# Side-chain changes in a minibinder against UniProt Q9BQP7

The target was the protein with UniProt accession Q9BQP7: VPQNWFPIFNPERSDKPNASDPSVPLKIPLQRNVIPSVTRVLQQTMTKQQVFLLERWKQRMILELGEDGFKEYTSNVFLQGKRFHEALESILSPQETLKERDENLLKSGYIESVQHILKDVSGVRALESAVQHETLNYIGLLDCVAEYQGKLCVIDWKTSEKPKPFIQSTFDNPLQVVAYMGAMNHDTNYSFQVQCGLIVVAYKDGSPAHPHFMDAELCSQYWTKWLLRLEEYTEKKKNQ

The starting binder was: SPLEELLKEIEDLLKSVEWLLKEAEELYEKGSPWYALFLARMALDFAEEAARLAEETGNPELIRRAKELIERAKELIEEIERALKK

Here is the predicted structure of the unmutated complex.
Amino acid sequence: VPQNWFPIFNPERSDKPNASDPSVPLKIPLQRNVIPSVTRVLQQTMTKQQVFLLERWKQRMILELGEDGFKEYTSNVFLQGKRFHEALESILSPQETLKERDENLLKSGYIESVQHILKDVSGVRALESAVQHETLNYIGLLDCVAEYQGKLCVIDWKTSEKPKPFIQSTFDNPLQVVAYMGAMNHDTNYSFQVQCGLIVVAYKDGSPAHPHFMDAELCSQYWTKWLLRLEEYTEKKKNQ
Amino acid sequence: SPLEELLKEIEDLLKSVEWLLKEAEELYEKGSPWYALFLARMALDFAEEAARLAEETGNPELIRRAKELIERAKELIEEIERALKK
Repeated sequence: VPQNWFPIFNPERSDKPNASDPSVPLKIPLQRNVIPSVTRVLQQTMTKQQVFLLERWKQRMILELGEDGFKEYTSNVFLQGKRFHEALESILSPQETLKERDENLLKSGYIESVQHILKDVSGVRALESAVQHETLNYIGLLDCVAEYQGKLCVIDWKTSEKPKPFIQSTFDNPLQVVAYMGAMNHDTNYSFQVQCGLIVVAYKDGSPAHPHFMDAELCSQYWTKWLLRLEEYTEKKKNQ
Repeated sequence: SPLEELLKEIEDLLKSVEWLLKEAEELYEKGSPWYALFLARMALDFAEEAARLAEETGNPELIRRAKELIERAKELIEEIERALKK
């Protein structure tokens, strides 16, 4: 049980955006600071099992590809993920329909993979937007806040070259989503809250993406686990 | 010794697979079948690696544990895949 428990939801906020809110999705800029990001907290608090499996996977990839081949592979995976997120931001932004889009971003198997998900996404409220939890002192950059099948979600987009998960990104995805959610719900830059999460895994070959919906109860359960990771991180920094 | 190091490596791998399967089972029970499937498939992959390494040692207990984890992962994967077809 975390010693510094804090609620994930804000009872002072509606789950419906204010009618006077702007029609353009929010994009709060990420600021340089000394407080930790969600991804840094998670990276610094990996369990021994997570570290072991990640290193094991890396060694198998190095055996298959060579050290230089592995470096090239990971660089390409990172670039494809970045391009995927850029394409999704462009597709989901109403202002981007008036601008030229990079055709190569749209000619991706990953984009094909998510088409059936995107038809169920509407009411985009935020894209690539910073969140900060001023009380718990952490920051993040969420991918998207939108309705999925009628429920307002924090949506996180992930890429995978095949059905096997890319280990580095799969252990803590639910914690990442709820950490962003909790920060947004208590961030003064936002006037509404979100109670559901969605993790969408897209595939390079265009196979249908897999959605992982998280309702409010599940989000609350993962929120407790996130708070424990944040508490562990804080203890490590206090002892340094 | 190289053998003692391999045995420890296999033991750590088996413990990590057990951890993965426990996480996958909990996710499945809590209504996250796609994410559970990811973890179960990862567990199967590592369990098969553990079995290959255990066979190299000839250690019957490590071989037995690895095969049990393979079957547990396969059963979980099949259950989740059947549920997702509905």

None of these binders was made or assayed, and all structures and outcomes are computational predictions.

## The first two helices and their connecting loop

Round 1 introduced Asp12Met/Trp19Leu/Phe46Val, which underperformed the starting design in silico. Originally, binder Asp12 lay against target Phe52, Trp19 against target Gln49, Gln50, Leu53 and Phe171, and Phe46 against target Leu53, Arg56 and Arg60. The variant could not be placed reliably, so the loss could not be traced to any one change.

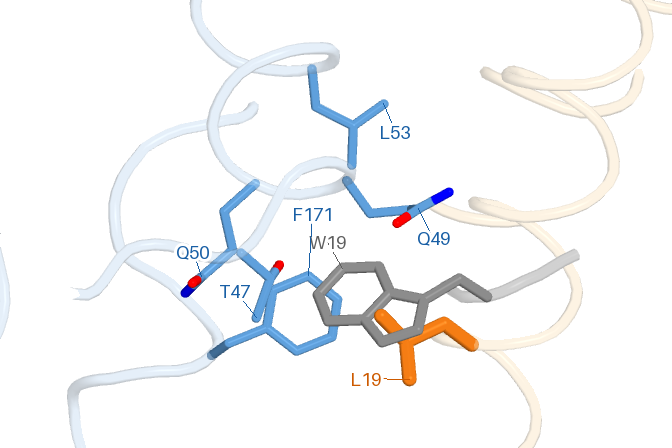
Trp19Leu near target Gln49, Gln50, Leu53 and Phe171, with the old side chain gray, the new one orange and target residues blue. These views use one predicted model apiece and draw its polar contacts as dashes; some don't hold up in repeat predictions, and the text doesn't count them.

In round 2, Glu29Lys/Ser32Asp/Tyr35Phe gave a better predicted binder, which became the incumbent. In the binder's loop, Ser32 had only grazed the target, whereas Asp32 hydrogen-bonded to target His212 and Tyr222 and rested against Leu218. Binder Phe35 lost the tyrosine's hydrogen bonds, and position 29 made no lasting contact either way. The carboxylate, a good hydrogen-bond acceptor, plausibly contributed, although it was not tested alone.

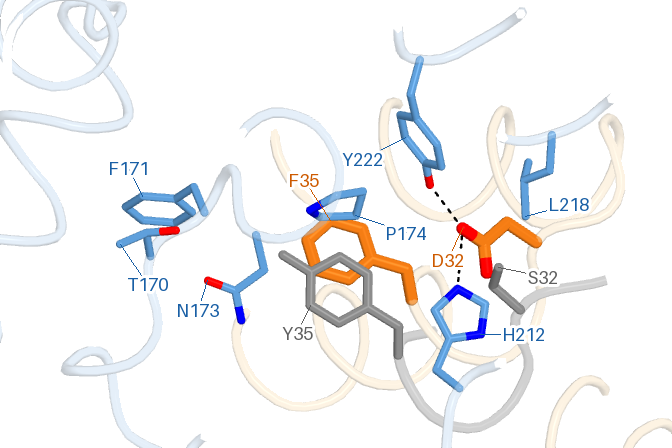
Tyr35Phe and Ser32Asp with target Thr170, Phe171, Pro174, His212 and Tyr222.

Asp12Thr/Asp32Arg, in round 3, was predicted to be very harmful. No dependable arrangement emerged, leaving the new contacts unknown. A long, positive arginine probably could not reproduce the aspartate's bonds to target His212 and Tyr222, although the change beside target Phe52 may also have mattered.

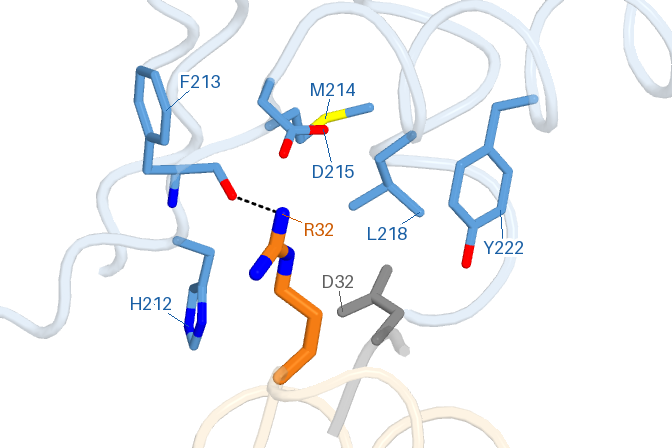
Asp32Arg with target His212, Asp215, Leu218 and Tyr222.

Round 4 tried Phe35Tyr/Phe38Leu, which outperformed the incumbent in silico and replaced it. On the binder's second helix, the restored Tyr35 hydrogen-bonded to target Asn173 and met Pro174 and His212, suggesting that a hydroxyl suited this partly polar site. Binder position 38 stayed peripheral, exchanging faint contact with target Phe166 and Ser169 for faint contact with Thr170. The two contributions were not separated.

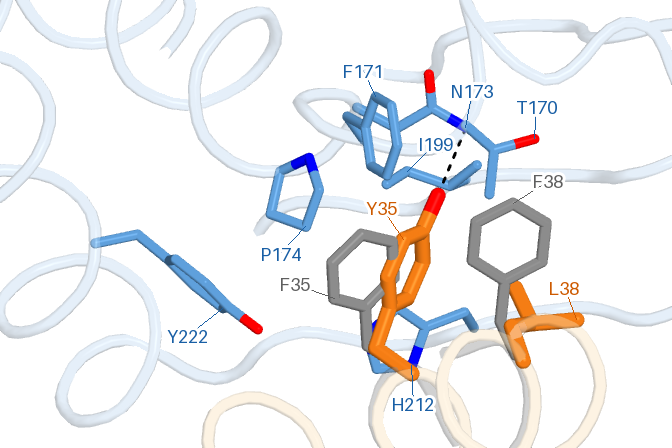
Phe35Tyr and Phe38Leu with target Thr170, Asn173, Pro174 and His212.

Glu23Leu/Leu38Phe was predicted to be harmless in round 5, but was not kept. Binder Phe38 reached target Phe166 and Val201, while position 23 remained without a steady partner. Losses elsewhere, including binder Leu27 against target Tyr222 and binder Trp34 against target His212, may have offset the added nonpolar contact.

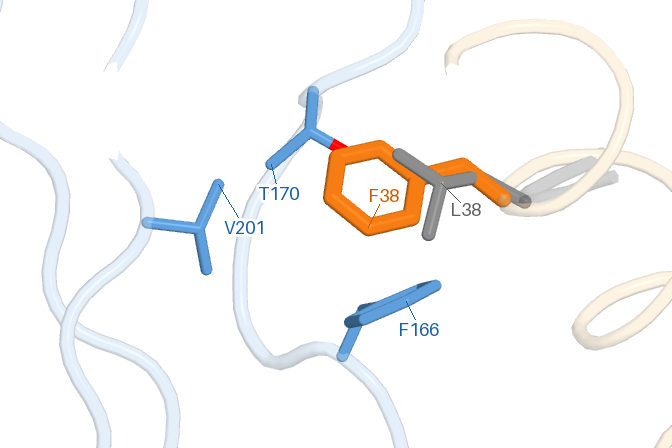
Leu38Phe with target Phe166, Thr170 and Val201.

## The target's arginine-bearing helix and neighboring surface

In round 6, Leu13His/Leu39Tyr/Asp45Trp produced a far poorer predicted binder. Binder Trp45 lay against target Trp57, Arg60 and Pro165, but forfeited the aspartate's salt bridge to Arg60. Binder His13 gave up the leucine's contact with target Phe52, while Tyr39 pressed more closely on target Phe171. Added aromatic bulk apparently did not compensate for a lost charge pair and a lost hydrophobic contact.

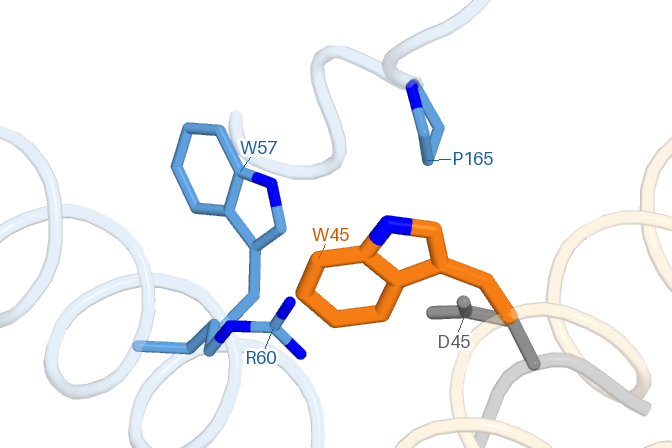
Asp45Trp with target Trp57, Arg60 and Pro165.

The predicted effect of Trp19Phe/Lys22Glu/Leu38Phe in round 7 was negative. Binder Phe19 kept target Thr47 and Gln49 but lost Gln50, binder Phe38 met target Pro165 and Phe166, and position 22 stayed unengaged. Binder Phe46 and Glu49 also lost packing against target Arg60 and Arg56, respectively. These losses may have outweighed a new salt bridge between binder Glu23 and target Lys225.

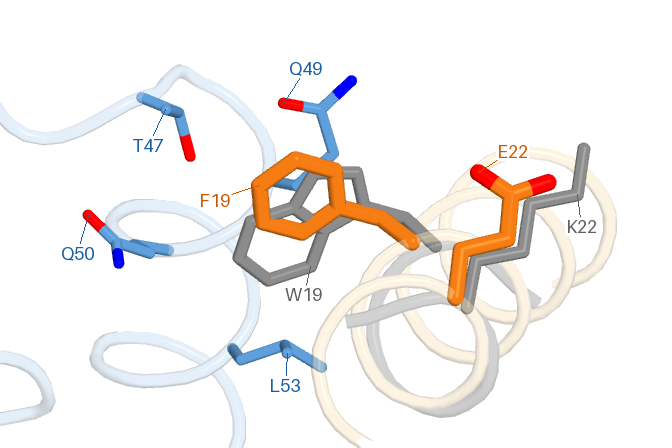
Trp19Phe and Lys22Glu with target Thr47, Gln49, Gln50 and Leu53.

Round 8, Leu38Phe/Arg41Glu, underperformed severely in silico, and the modelled complex was too uncertain to interpret. Binder Leu38 had only brushed target Thr170, and Arg41 had no consistent partner, so the contacts offered no explanation. Because Phe38 had been tolerated in round 5, suspicion fell tentatively on the charge reversal.

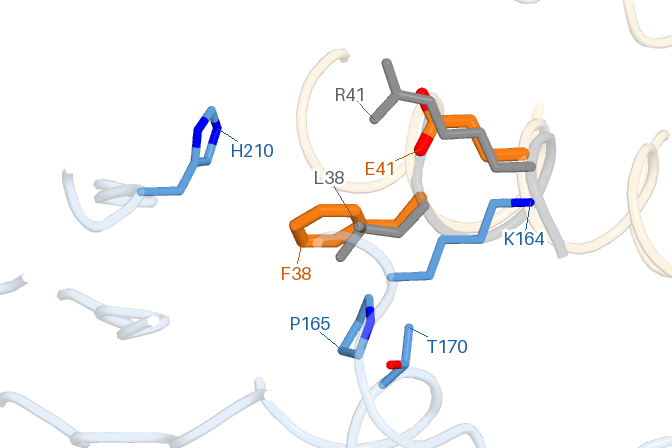
Leu38Phe and Arg41Glu with target Lys164, Pro165, Thr170 and His210.

Asp12Glu/Glu49Asp, in round 9, was predicted to be very helpful and was carried forward. Binder Glu12 still lay against target Phe52, and the shorter Asp49 retained salt bridges to target Arg56 and Arg60. Elsewhere, binder Trp19 gained target Phe171 and binder Tyr35 gained target Thr170. Since both changes preserved charge, side-chain length may have improved the fit, although these modest shifts did not fully explain so large an effect.

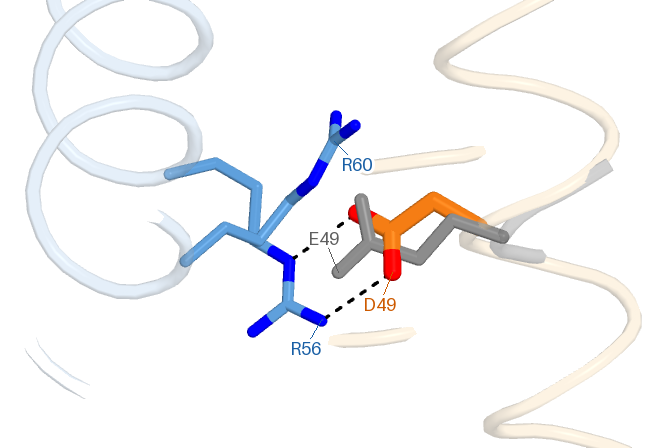
Glu49Asp with target Arg56 and Arg60.

## The aromatic contacts and the periphery

Round 10 tested Lys30Met/Trp34Tyr, whose predicted effect was neutral, so the incumbent stood. Where binder Lys30 had skimmed the surface, Met30 settled against target Gln221, Tyr222 and Lys225, with a backbone hydrogen bond to Gln221. Binder Tyr34 kept target His210 and His212, but lost the tryptophan's hydrogen bond to His210 and its reach to Val201. Gain and loss may have cancelled.

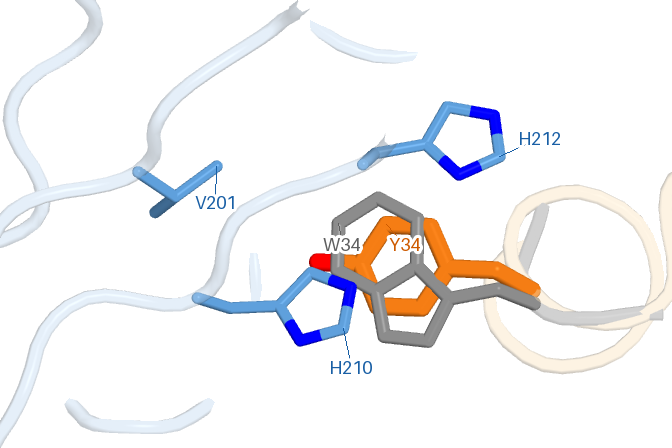
Trp34Tyr with target Val201, His210 and His212.

Trp19Ser, alone in round 11, was predicted to be harmless and was not adopted. The binder's tryptophan had covered target Thr47, Gln49, Gln50 and Phe171, whereas serine touched only Gln49. The large ring therefore seemed dispensable in this background, which cautioned against blaming position 19 for rounds 1 and 7.

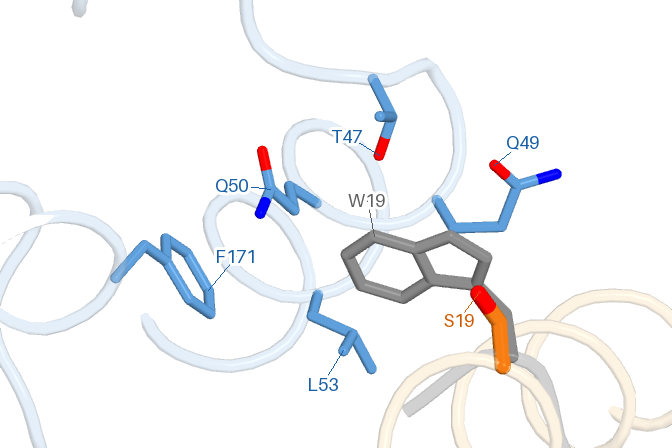
Trp19Ser with target Thr47, Gln49, Gln50, Leu53 and Phe171.

In round 12, Leu84Glu roughly matched the incumbent in silico and was set aside. Neither side chain at this position on the binder's third helix engaged the target steadily, consistent with the lack of effect. Some interface contacts shifted nonetheless, suggesting that small rearrangements deserved little weight.

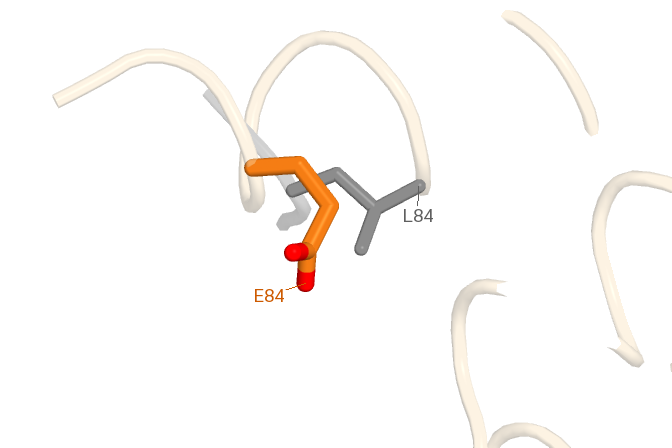
Leu84Glu, with no target residue near enough to be drawn.

Glu9Leu/Leu38Trp gave a comparable predicted binder in round 13, leaving the incumbent in place. Binder position 9 traded a salt bridge with target Arg56 for nonpolar contact with Phe52 and Arg56. Binder Trp38 met target Pro165 and Val201 instead of Thr170. Both sites appeared to accept different chemistry, at least in combination.

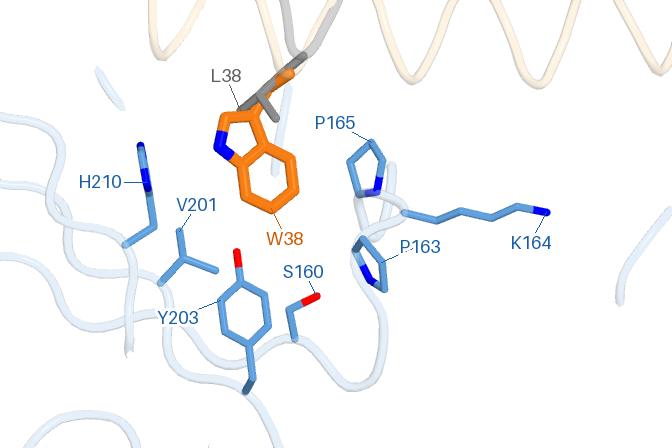
Leu38Trp with target Pro165, Val201, Tyr203 and His210.

Round 14 combined Lys30Met/Trp34Tyr/Leu39Met, which had a neutral predicted effect and was not retained. Binder Met30 and Tyr34 repeated their round 10 contacts, and Met39 lay against target Phe171 as leucine had. One medium-sized hydrophobic side chain apparently served as well as the other.

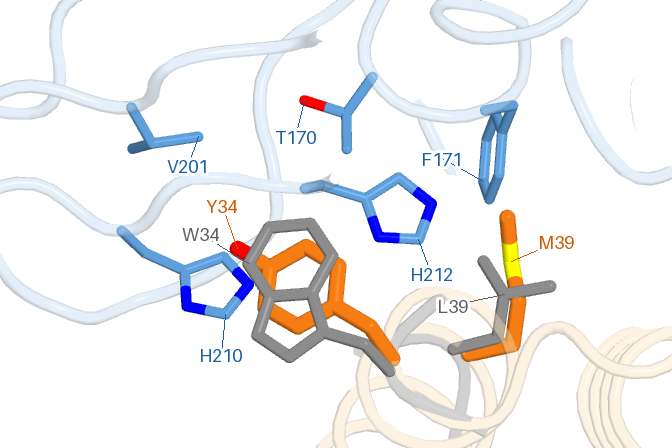
Trp34Tyr and Leu39Met with target Phe171, Val201, His210 and His212.

## The interface as a whole

The best design was the round 9 incumbent, a far better predicted binder than the start, with a confidently modelled interface. It carried Asp12Glu/Glu29Lys/Ser32Asp/Phe38Leu/Glu49Asp: SPLEELLKEIEELLKSVEWLLKEAEELYKKGDPWYALLLARMALDFAEDAARLAEETGNPELIRRAKELIERAKELIEEIERALKK

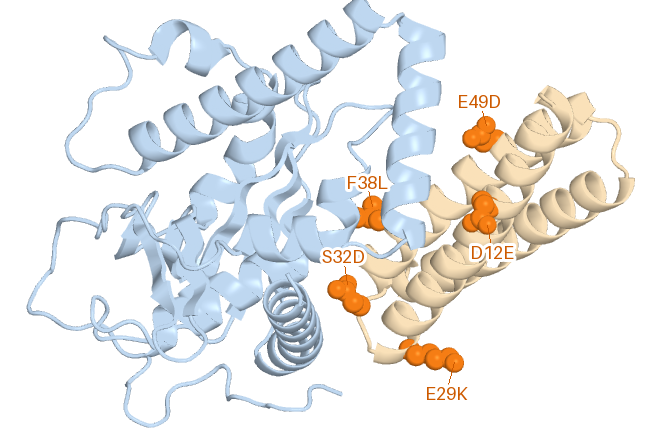
The final complex, with the target pale blue, the binder pale orange and side chains that differ from the start as orange spheres.

The predictions favored acidic binder residues in two places: Asp32, hydrogen-bonding to target His212 and Tyr222, and Asp45 and Asp49, pairing with the target's Arg56 and Arg60 patch. Aspartate at 49 did best alongside glutamate at 12. Aromatic residues capable of hydrogen bonding suited binder positions 34 and 35, near target His210, His212 and Pro174. Hydrophobic binder residues Leu13, Leu20, Leu39, Met42 and Phe46 covered target Phe52, Leu53, Ile167 and Phe171, while binder positions 9, 19, 30, 38 and 84 tolerated some substitution.

The predictions disfavored combinations that put arginine at binder position 32, reversed the charge at 41, replaced Asp45 and Leu13 with ring-bearing residues, or shrank Phe46. Each of those changes came with others, so its individual cost remained an inference.